# Side-chain swaps in a minibinder against TsaE

Target, the tRNA threonylcarbamoyladenosine biosynthesis protein TsaE from Gemmatimonadota: MTEGELRDWGRRFGRSAHAPLLVTIAGELGAGKTTLVQALCAGYGVTEEVTSPTFALVHEYQAPRSPVHHLDLYRLERPDQLDEIGWDELVSARAVVLVEWPERAGDRLPAGHVTLSLQHLPDDPGRRLLYAGWHP

Starting minibinder, 86 residues: QMSEEDKQTLAMFLIQYGQQLFEDGELEEYKESISTEELIEIFKSMLEENDIDVSDEELKEIVDLFISALQSNSGPIQFRFEFDAQ

The predicted pose of the binder on its target:
Amino acid sequence: MTEGELRDWGRRFGRSAHAPLLVTIAGELGAGKTTLVQALCAGYGVTEEVTSPTFALVHEYQAPRSPVHHLDLYRLERPDQLDEIGWDELVSARAVVLVEWPERAGDRLPAGHVTLSLQHLPDDPGRRLLYAGWHP
Amino acid sequence: QMSEEDKQTLAMFLIQYGQQLFEDGELEEYKESISTEELIEIFKSMLEENDIDVSDEELKEIVDLFISALQSNSGPIQFRFEFDAQ
């Protein structure tokens, strides 16, 4: 049900996605961000294992319509680390770009991206909220 | 009335289509020249491809909301979904 519903939503979103697309995924640790990324990638046609990049900050997956760049900025310590991974090229690539912990990028996020945010319900810890939107 | 699944599909389309218009540099044209009827046909084709049955009145309301959101400079278009966890 719950994780299954989130996976279903993510898979459907990925199936309809077209590159270029920048998606930010926010939420507290354990809110389901990686589950959502895995589902989105599966829907987009990624068949390899999808895992959070962690120390490397970025993974790349292959899919029929374009590559997928999966970034996890949780461990970003310094602003210049974005430059070391080629941030400007990654976020403007003709690819699907998925960014976990986007708040770590601050004002380095480009205009015009999709926002996904997962939150716990304060009165019902067995449930999650997904806010999905478009940020001009 | 649309089911929750159908609302989710529509929201996904609206979010992604708005992003595509931004990427293609077409937003100004849509503010000034694209007709509601053309958008209705685009959205109707997407909904039919996904087997979503909406009334013409609902479709027009959805398109009008999309146009209004594109013309606003305030905040992102947002949709809220609830899921049971674990």
């Amino acid at each position: 049900m719950t994780e299954g519903e989130l996976r279903d939503w993510g898979r459907r979103f990925g199936r309809s996605a077209h590159a270029p697309l920048l998606v930010t995924i926010a939420g507290e640790l354990g809110a389901g961000k990686t589950t959502l990324v895995q589902a989105l990638c599966a829907g987009y046609g990624v068949t390899e294992e999808v895992t959070s990049p962690t120390f490397a900050l970025v993974h790349e997956y292959q899919a029929p319509r374009s590559p997928v760049h999966h970034l996890d900025l949780y461990r970003l310590e310094r602003p210049d680390q974005l430059d070391e991974i080629g941030w400007d090229e990654l976020v403007s690539a003709r690819a699907v770009v998925l960014v976990e912990w986007p708040e770590r990028a601050g004002d380095r996020l480009p205009a015009g991206h999709v926002t996904l945010s997962l939150q716990h319900l304060p009165d019902d810890p067995g449930r999650r909220l997904l806010y999905a939107g478009w940020h001009p | 009335q649309m089911s929750e699944e159908d609302k989710q599909t529509l929201a996904m389309f609206l979010i992604q289509y708005g992003q595509q218009l931004f990427e293609d540099g077409e937003l100004e044209e849509y503010k000034e020249s694209i007709s509601t009827e053309e958008l209705i046909e685009i959205f109707k084709s997407m909904l039919e491809e996904n087997d979503i049955d909406v009334s013409d009145e609902e479709l027009k309301e959805i398109v009008d909301l999309f146009i209004s959101a594109l013309q606003s400079n305030s905040g992102p278009i947002q949709f809220r979904f609830e899921f049971d966890a674990q």

The target site combines a helix bearing E5, D8, W9, R12, F13 and S16 with strand segments L21–L22, H113–V114 and R127–H135 and their neighboring loops. All structures and binding effects here are inferred by computation, and none is measured. Each mutant is built on and compared with the baseline, the best design so far.

## 1. Q78E and F83I

Together, Q78E and F83I are predicted to be strongly beneficial. The starting design has no reliable binding mode, whereas this mutant lays its strand along the target's. Binder E78 rests against target Y131, while binder I83 contacts target E5, L6 and L130 and forms a backbone hydrogen bond with R128. Neither swap can be credited alone, and both enter the baseline.

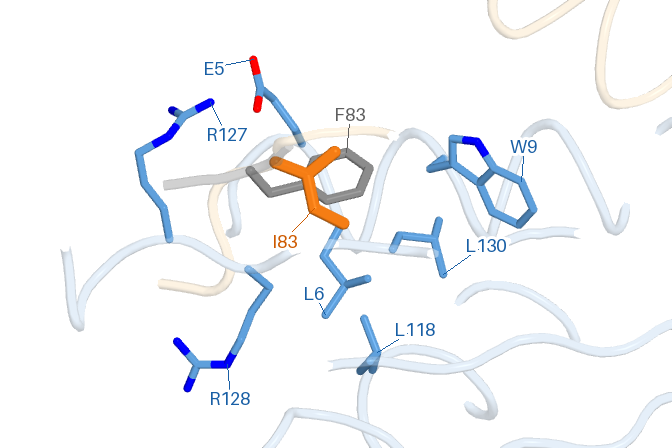
F83I, with the old side chain in gray, the new one in orange, and target residues including E5, L6, R128 and L130 in blue. These views use one predicted model apiece and draw its polar contacts as dashes; the text counts only contacts that most of the models share.

## 2. F22I and E82L

Predicted affinity decreases sharply with F22I and E82L. In the baseline, binder F22 lies against target A111 and G112, and binder E82 against target L129. The mutant cannot be placed reliably, so the responsible swap is unclear.

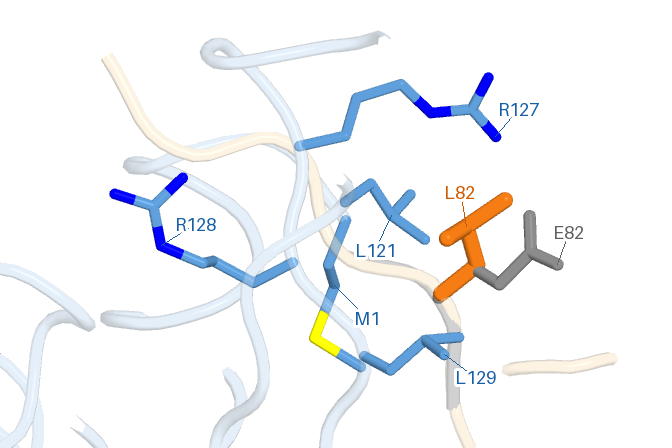
E82L beside target L121, R127 and L129.

## 3. Q19M and I77N

Q19M with I77N is expected to reduce affinity greatly, and no dependable complex emerges. Binder Q19 normally hydrogen-bonds to target W134 and the backbone of G112 and H113, while binder I77 leans on W134. Methionine cannot reproduce the amide's bonds and asparagine offers less nonpolar surface, so either could be costly.

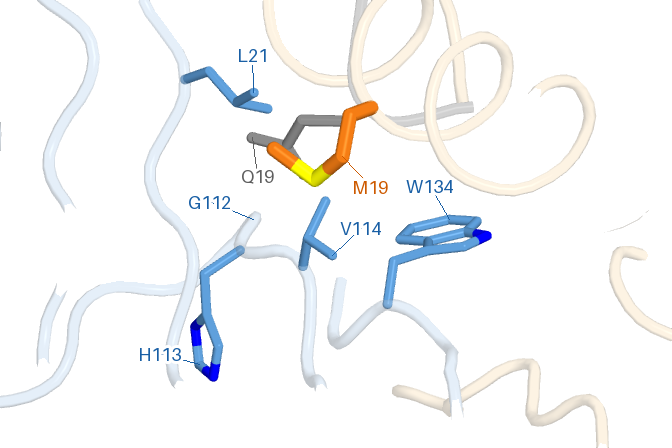
Q19M among target G112, H113, V114 and W134.

## 4. E82H

E82H is predicted to be deleterious. The histidine keeps the contact with target L129, reaches L121 and adds a hydrogen bond to R127 involving backbone. These gains do not explain the decline, though losing a negative charge near R127 might.

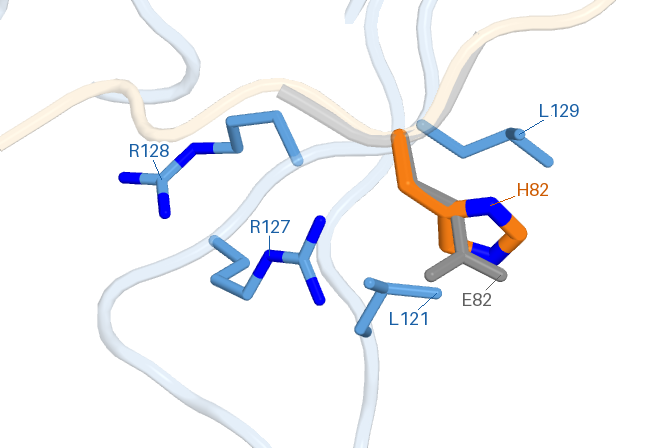
E82H with target L121, R127 and L129.

## 5. Q16N

Predicted affinity decreases with Q16N. Binder Q16 nestles against target F13 and S16, hydrogen-bonding to S16 and the F13 backbone. Asparagine retains only the S16 bond, and binder Q19 loses packing with target G112, H113 and V114. The amide apparently needs glutamine's extra methylene for reach.

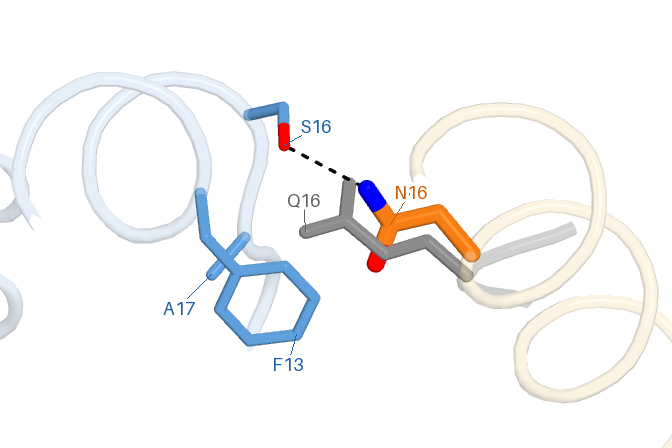
Q16N next to target F13, S16 and A17.

## 6. I77Y and E82D

The pair I77Y and E82D is expected to reduce affinity. Binder Y77 preserves the contacts with target W134, and binder D82 gains a salt bridge to target R127. The cost may lie in the binder's first helix, where I15 loses packing against target W134, and Q19 against target G112 and H113.

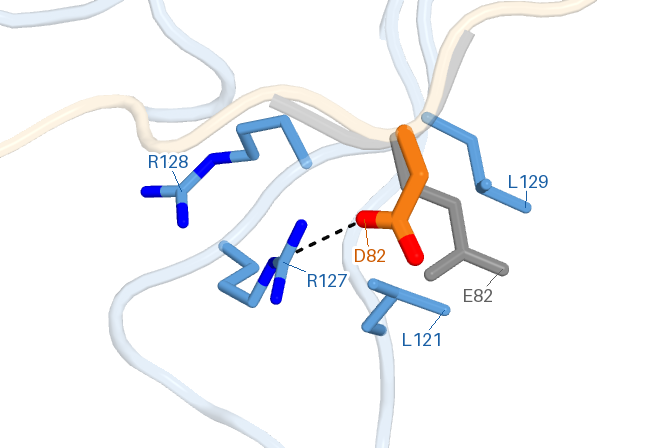
E82D near target L121, R127 and L129.

## 7. I15D, Q19Y and E23M

Combining I15D, Q19Y and E23M is predicted to be severely deleterious, leaving no credible docked arrangement. Binder I15 ordinarily sits among target V114, A132, G133 and W134, a nonpolar patch likely to disfavor aspartate. The mutant also gives up the Q19 amide and alters the residue facing target P20, so the causes cannot be separated.

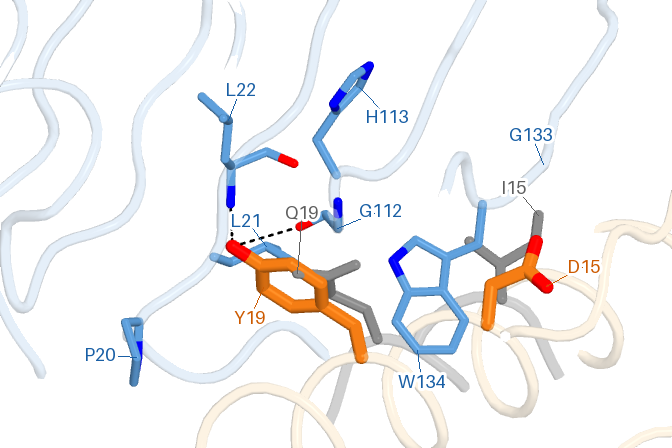
Q19Y and I15D amid target L21, G112, H113, G133 and W134.

## 8. E5D, G18L and A85T

E5D, G18L and A85T are predicted to be neutral together. Binder D5 forms a salt bridge with target R12 but approaches the like-charged D8. Binder L18 meets target W134 as binder L70 and I77 lose their packing there. Binder T85 adds contact with target L6 but lacks alanine's backbone bond to G126. Gains and losses seem to cancel, and the baseline stands.

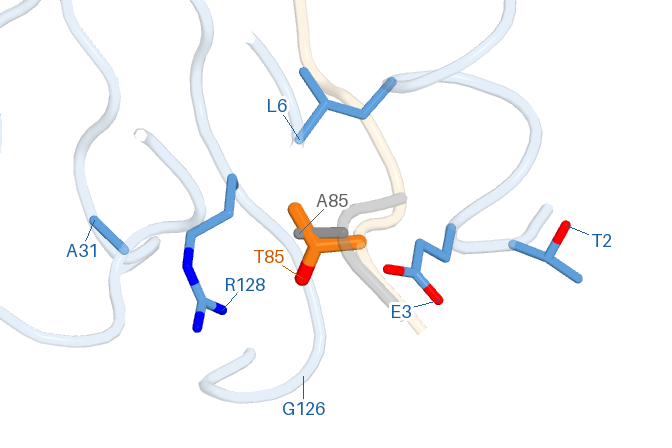
A85T alongside target L6, G126 and R128.

## 9. E23Q

E23Q is expected to reduce affinity. Glutamate rests on target P20, which glutamine only grazes. Packing also lapses between binder I15 and target W134, and between binder Q19 and target G112, suggesting that the helix sits less snugly.

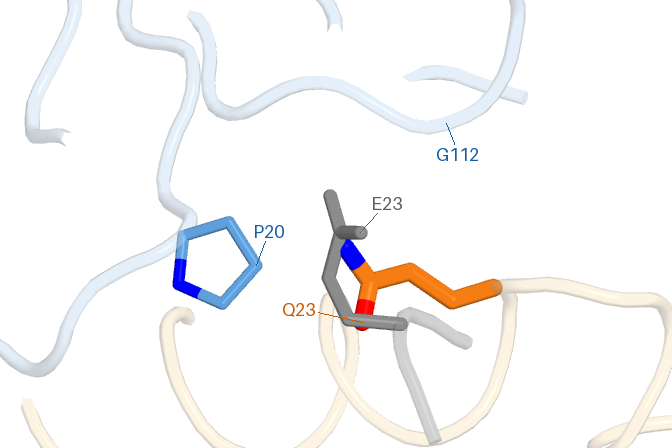
E23Q with target P20 and G112.

## 10. I15T, Q19V and L27V

With I15T, Q19V and L27V, predicted affinity decreases steeply and the binder's placement becomes uncertain. All three original side chains touch target W134. Smaller replacements probably leave its ring less covered, and valine cannot supply the side-chain hydrogen bonds of binder Q19.

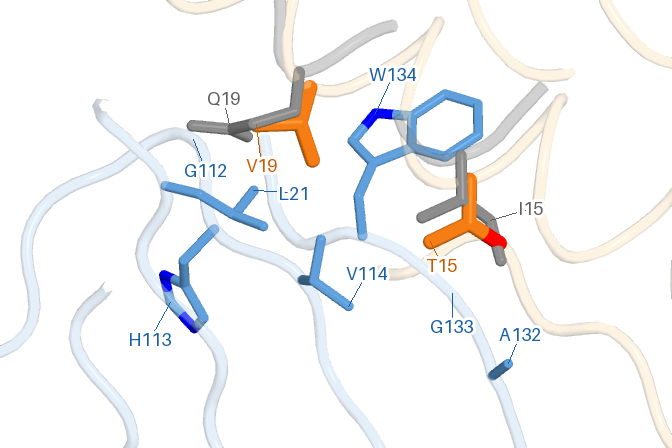
Q19V and I15T near target G112, H113, V114 and W134.

## 11. F22Y and N50L

Predicted affinity increases with F22Y and N50L, and both join the baseline. Binder Y22 stays against target G112 and adds a hydrogen bond to its backbone, while binder I15 gains contact with target F13. Binder position 50 has no persistent target contact before or after. Tyrosine is thus the likelier contributor, although no mutant isolates it.

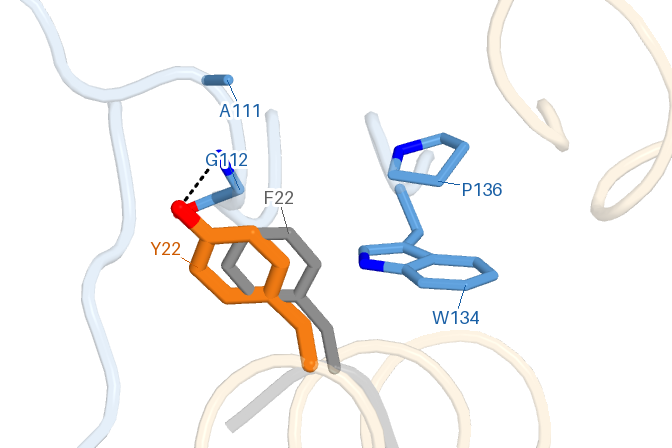
F22Y beside target A111, G112 and W134.

## 12. E4K

E4K is predicted to be beneficial and is carried forward. The glutamate has no lasting target partner, whereas lysine forms a salt bridge with target E5, which plausibly outweighs its proximity to target R127. Elsewhere, binder D84 regains a salt bridge to R127 and binder Q86 replaces D84 in bonding to the target E5 backbone, though the binder's Y22 hydrogen bond drops out.

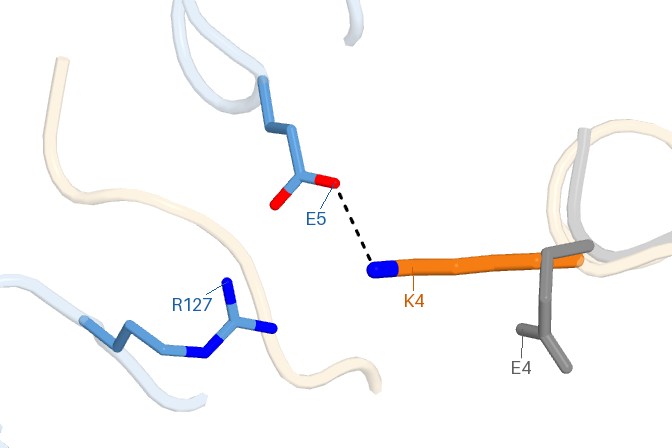
E4K with target E5 and R127.

## 13. I77V

I77V is expected to reduce affinity substantially. Just one methyl group smaller, valine merely brushes target W134 and loses the backbone hydrogen bond to it. Binder Q86 also loses its backbone bonds to target E5, L6 and R7. Isoleucine's bulk may help seat the whole strand.

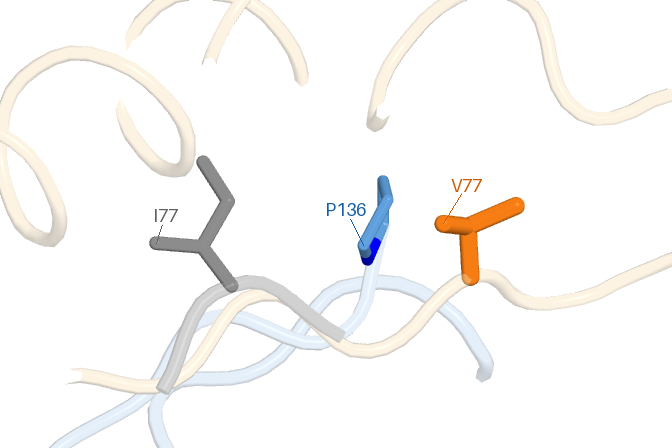
I77V near target P136, with the old binder laid onto the new pose.

## 14. M12I and E23Q

Predicted affinity decreases markedly with M12I and E23Q. Binder I12 still meets target W9, R12 and F13, and binder Q23 still meets target P20, so the direct contacts explain little. Binder I15, Q19 and F66 lose packing with target F13, G112 and W134, respectively, hinting at a wider loosening.

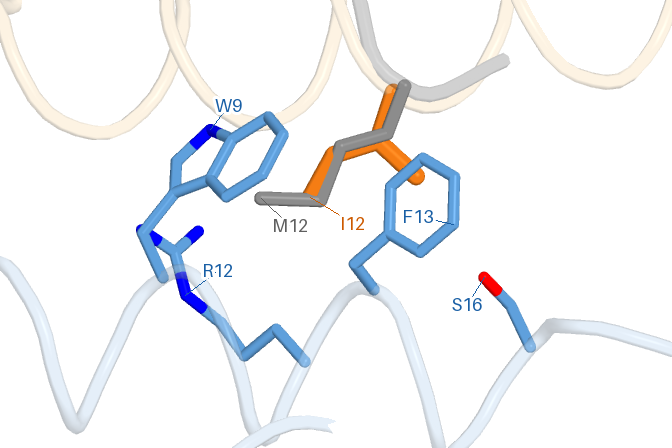
M12I among target W9, R12, F13 and S16.

## 15. P76S

The loop swap P76S is predicted to be deleterious. Both residues touch target H135, but the distant binder Q86 loses its backbone bonds to target E5, L6 and R7. Proline's rigidity may help orient the strand that follows it.

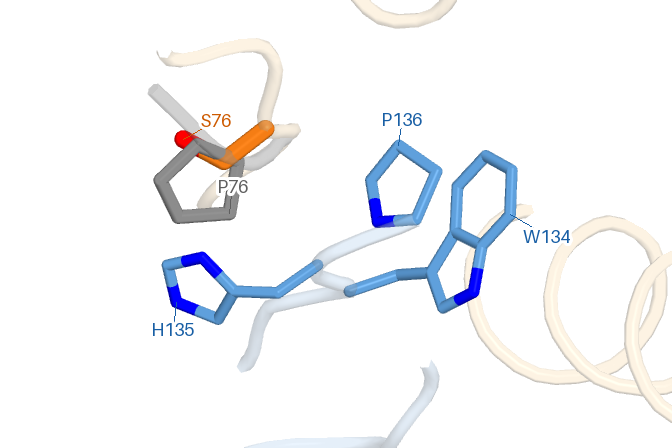
P76S beside target W134, H135 and P136.

## 16. M12I, Q16N and I77V

A large decrease in predicted affinity follows M12I, Q16N and I77V. Binder I12 keeps methionine's partners, but N16 again loses target F13. Binder V77 retains its backbone bond to target W134 this time, yet still lacks the packing, which suggests that side-chain fit is valine's consistent weakness.

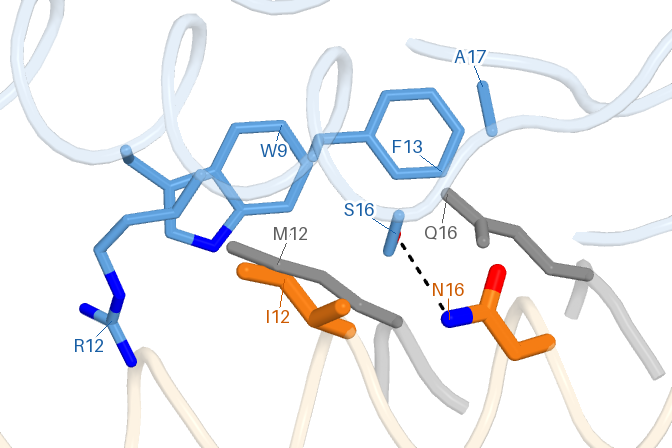
M12I and Q16N along target W9, R12, F13 and S16.

## 17. M12I

On its own, M12I is predicted to be strongly deleterious, and no well-defined complex results. Flexible methionine lies across target W9, R12 and F13. Isoleucine reaches them in mutants 14 and 16, but its shorter, β-branched shape probably fits this aromatic surface less well and is less favorable in a helix.

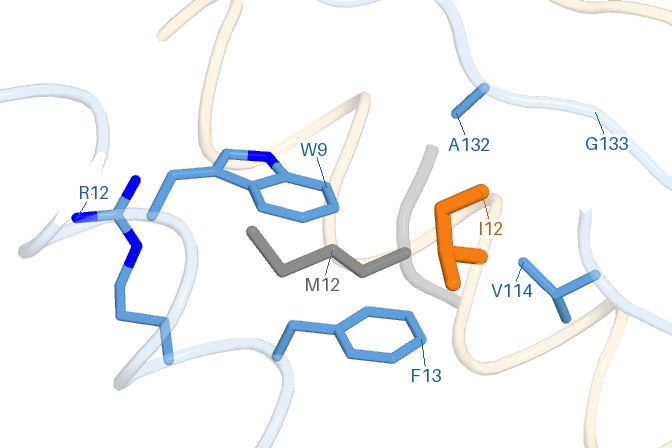
M12I with target W9, R12, F13 and V114.

## 18. E5R, T9S and L70I

E5R, T9S and L70I together are expected to enhance affinity, and all are kept. Binder E5 only skims target R12, whereas R5 forms a salt bridge with target D8 and lies along R12 with a backbone-mediated hydrogen bond, despite the positive charges of R11 and R12. Binder S9 preserves a hydrogen bond to R12, and binder I70 preserves contact with target W134. The new contacts belong to arginine, but its contribution is not isolated.

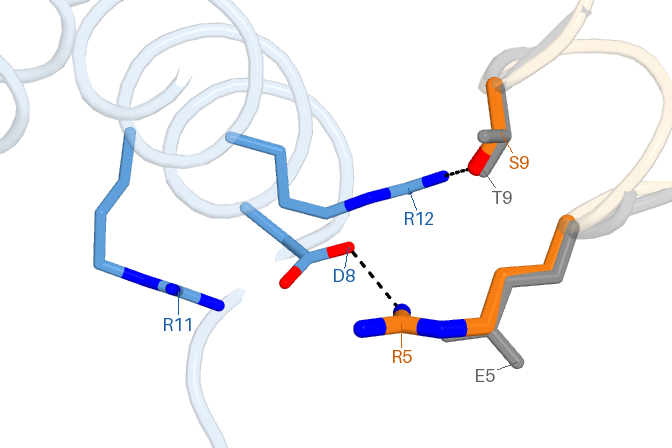
E5R and T9S facing target D8, R11 and R12.

## The resulting design and what TsaE wants

The best design overall is mutant 18: QMSKRDKQSLAMFLIQYGQQLYEDGELEEYKESISTEELIEIFKSMLEELDIDVSDEELKEIVDLFISAIQSNSGPIEFRFEIDAQ

It carries E4K, E5R, T9S, F22Y, N50L, L70I, Q78E and F83I, and its predicted affinity is far above that of the start.

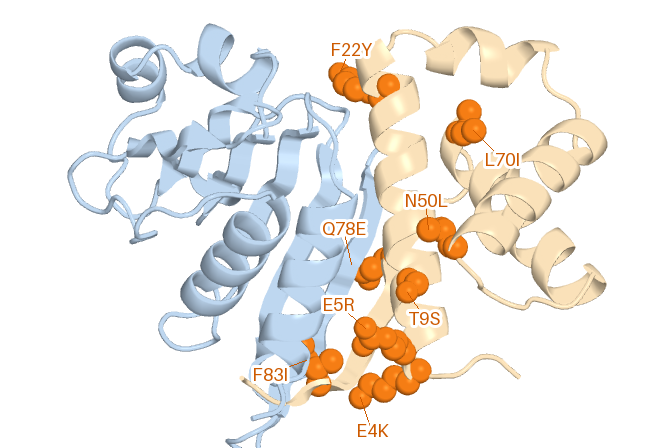
The whole final complex, with the target in pale blue, the binder in pale orange and the side chains that differ from the start as orange spheres.

The predictions favor a binder that pairs a strand with target R128–W134 and lays a helix beside it. On that helix, they favor flexible M12 against target W9 and F13, nonpolar I15 by target V114, and long amides at Q16 and Q19 that reach the target's backbone. Glutamate is preferred to glutamine at binder position 23, and Y22 offers a further hydrogen bond. Positive side chains at binder positions 4 and 5 complement target E5 and D8.

Along the binder's strand and the loop before it, the favored residues are rigid P76, bulky aliphatic I77, E82, and the jointly introduced E78 and I83. Binder L27, F66 and I70 complete a largely nonpolar enclosure around target W134.

The predictions disfavor isoleucine at binder position 12, shorter side chains at 16 or 77, and serine at 76. Every mutant that replaces I15 or Q19 also fares very poorly, though always alongside other swaps. At this interface, even conservative swaps can carry a large predicted cost.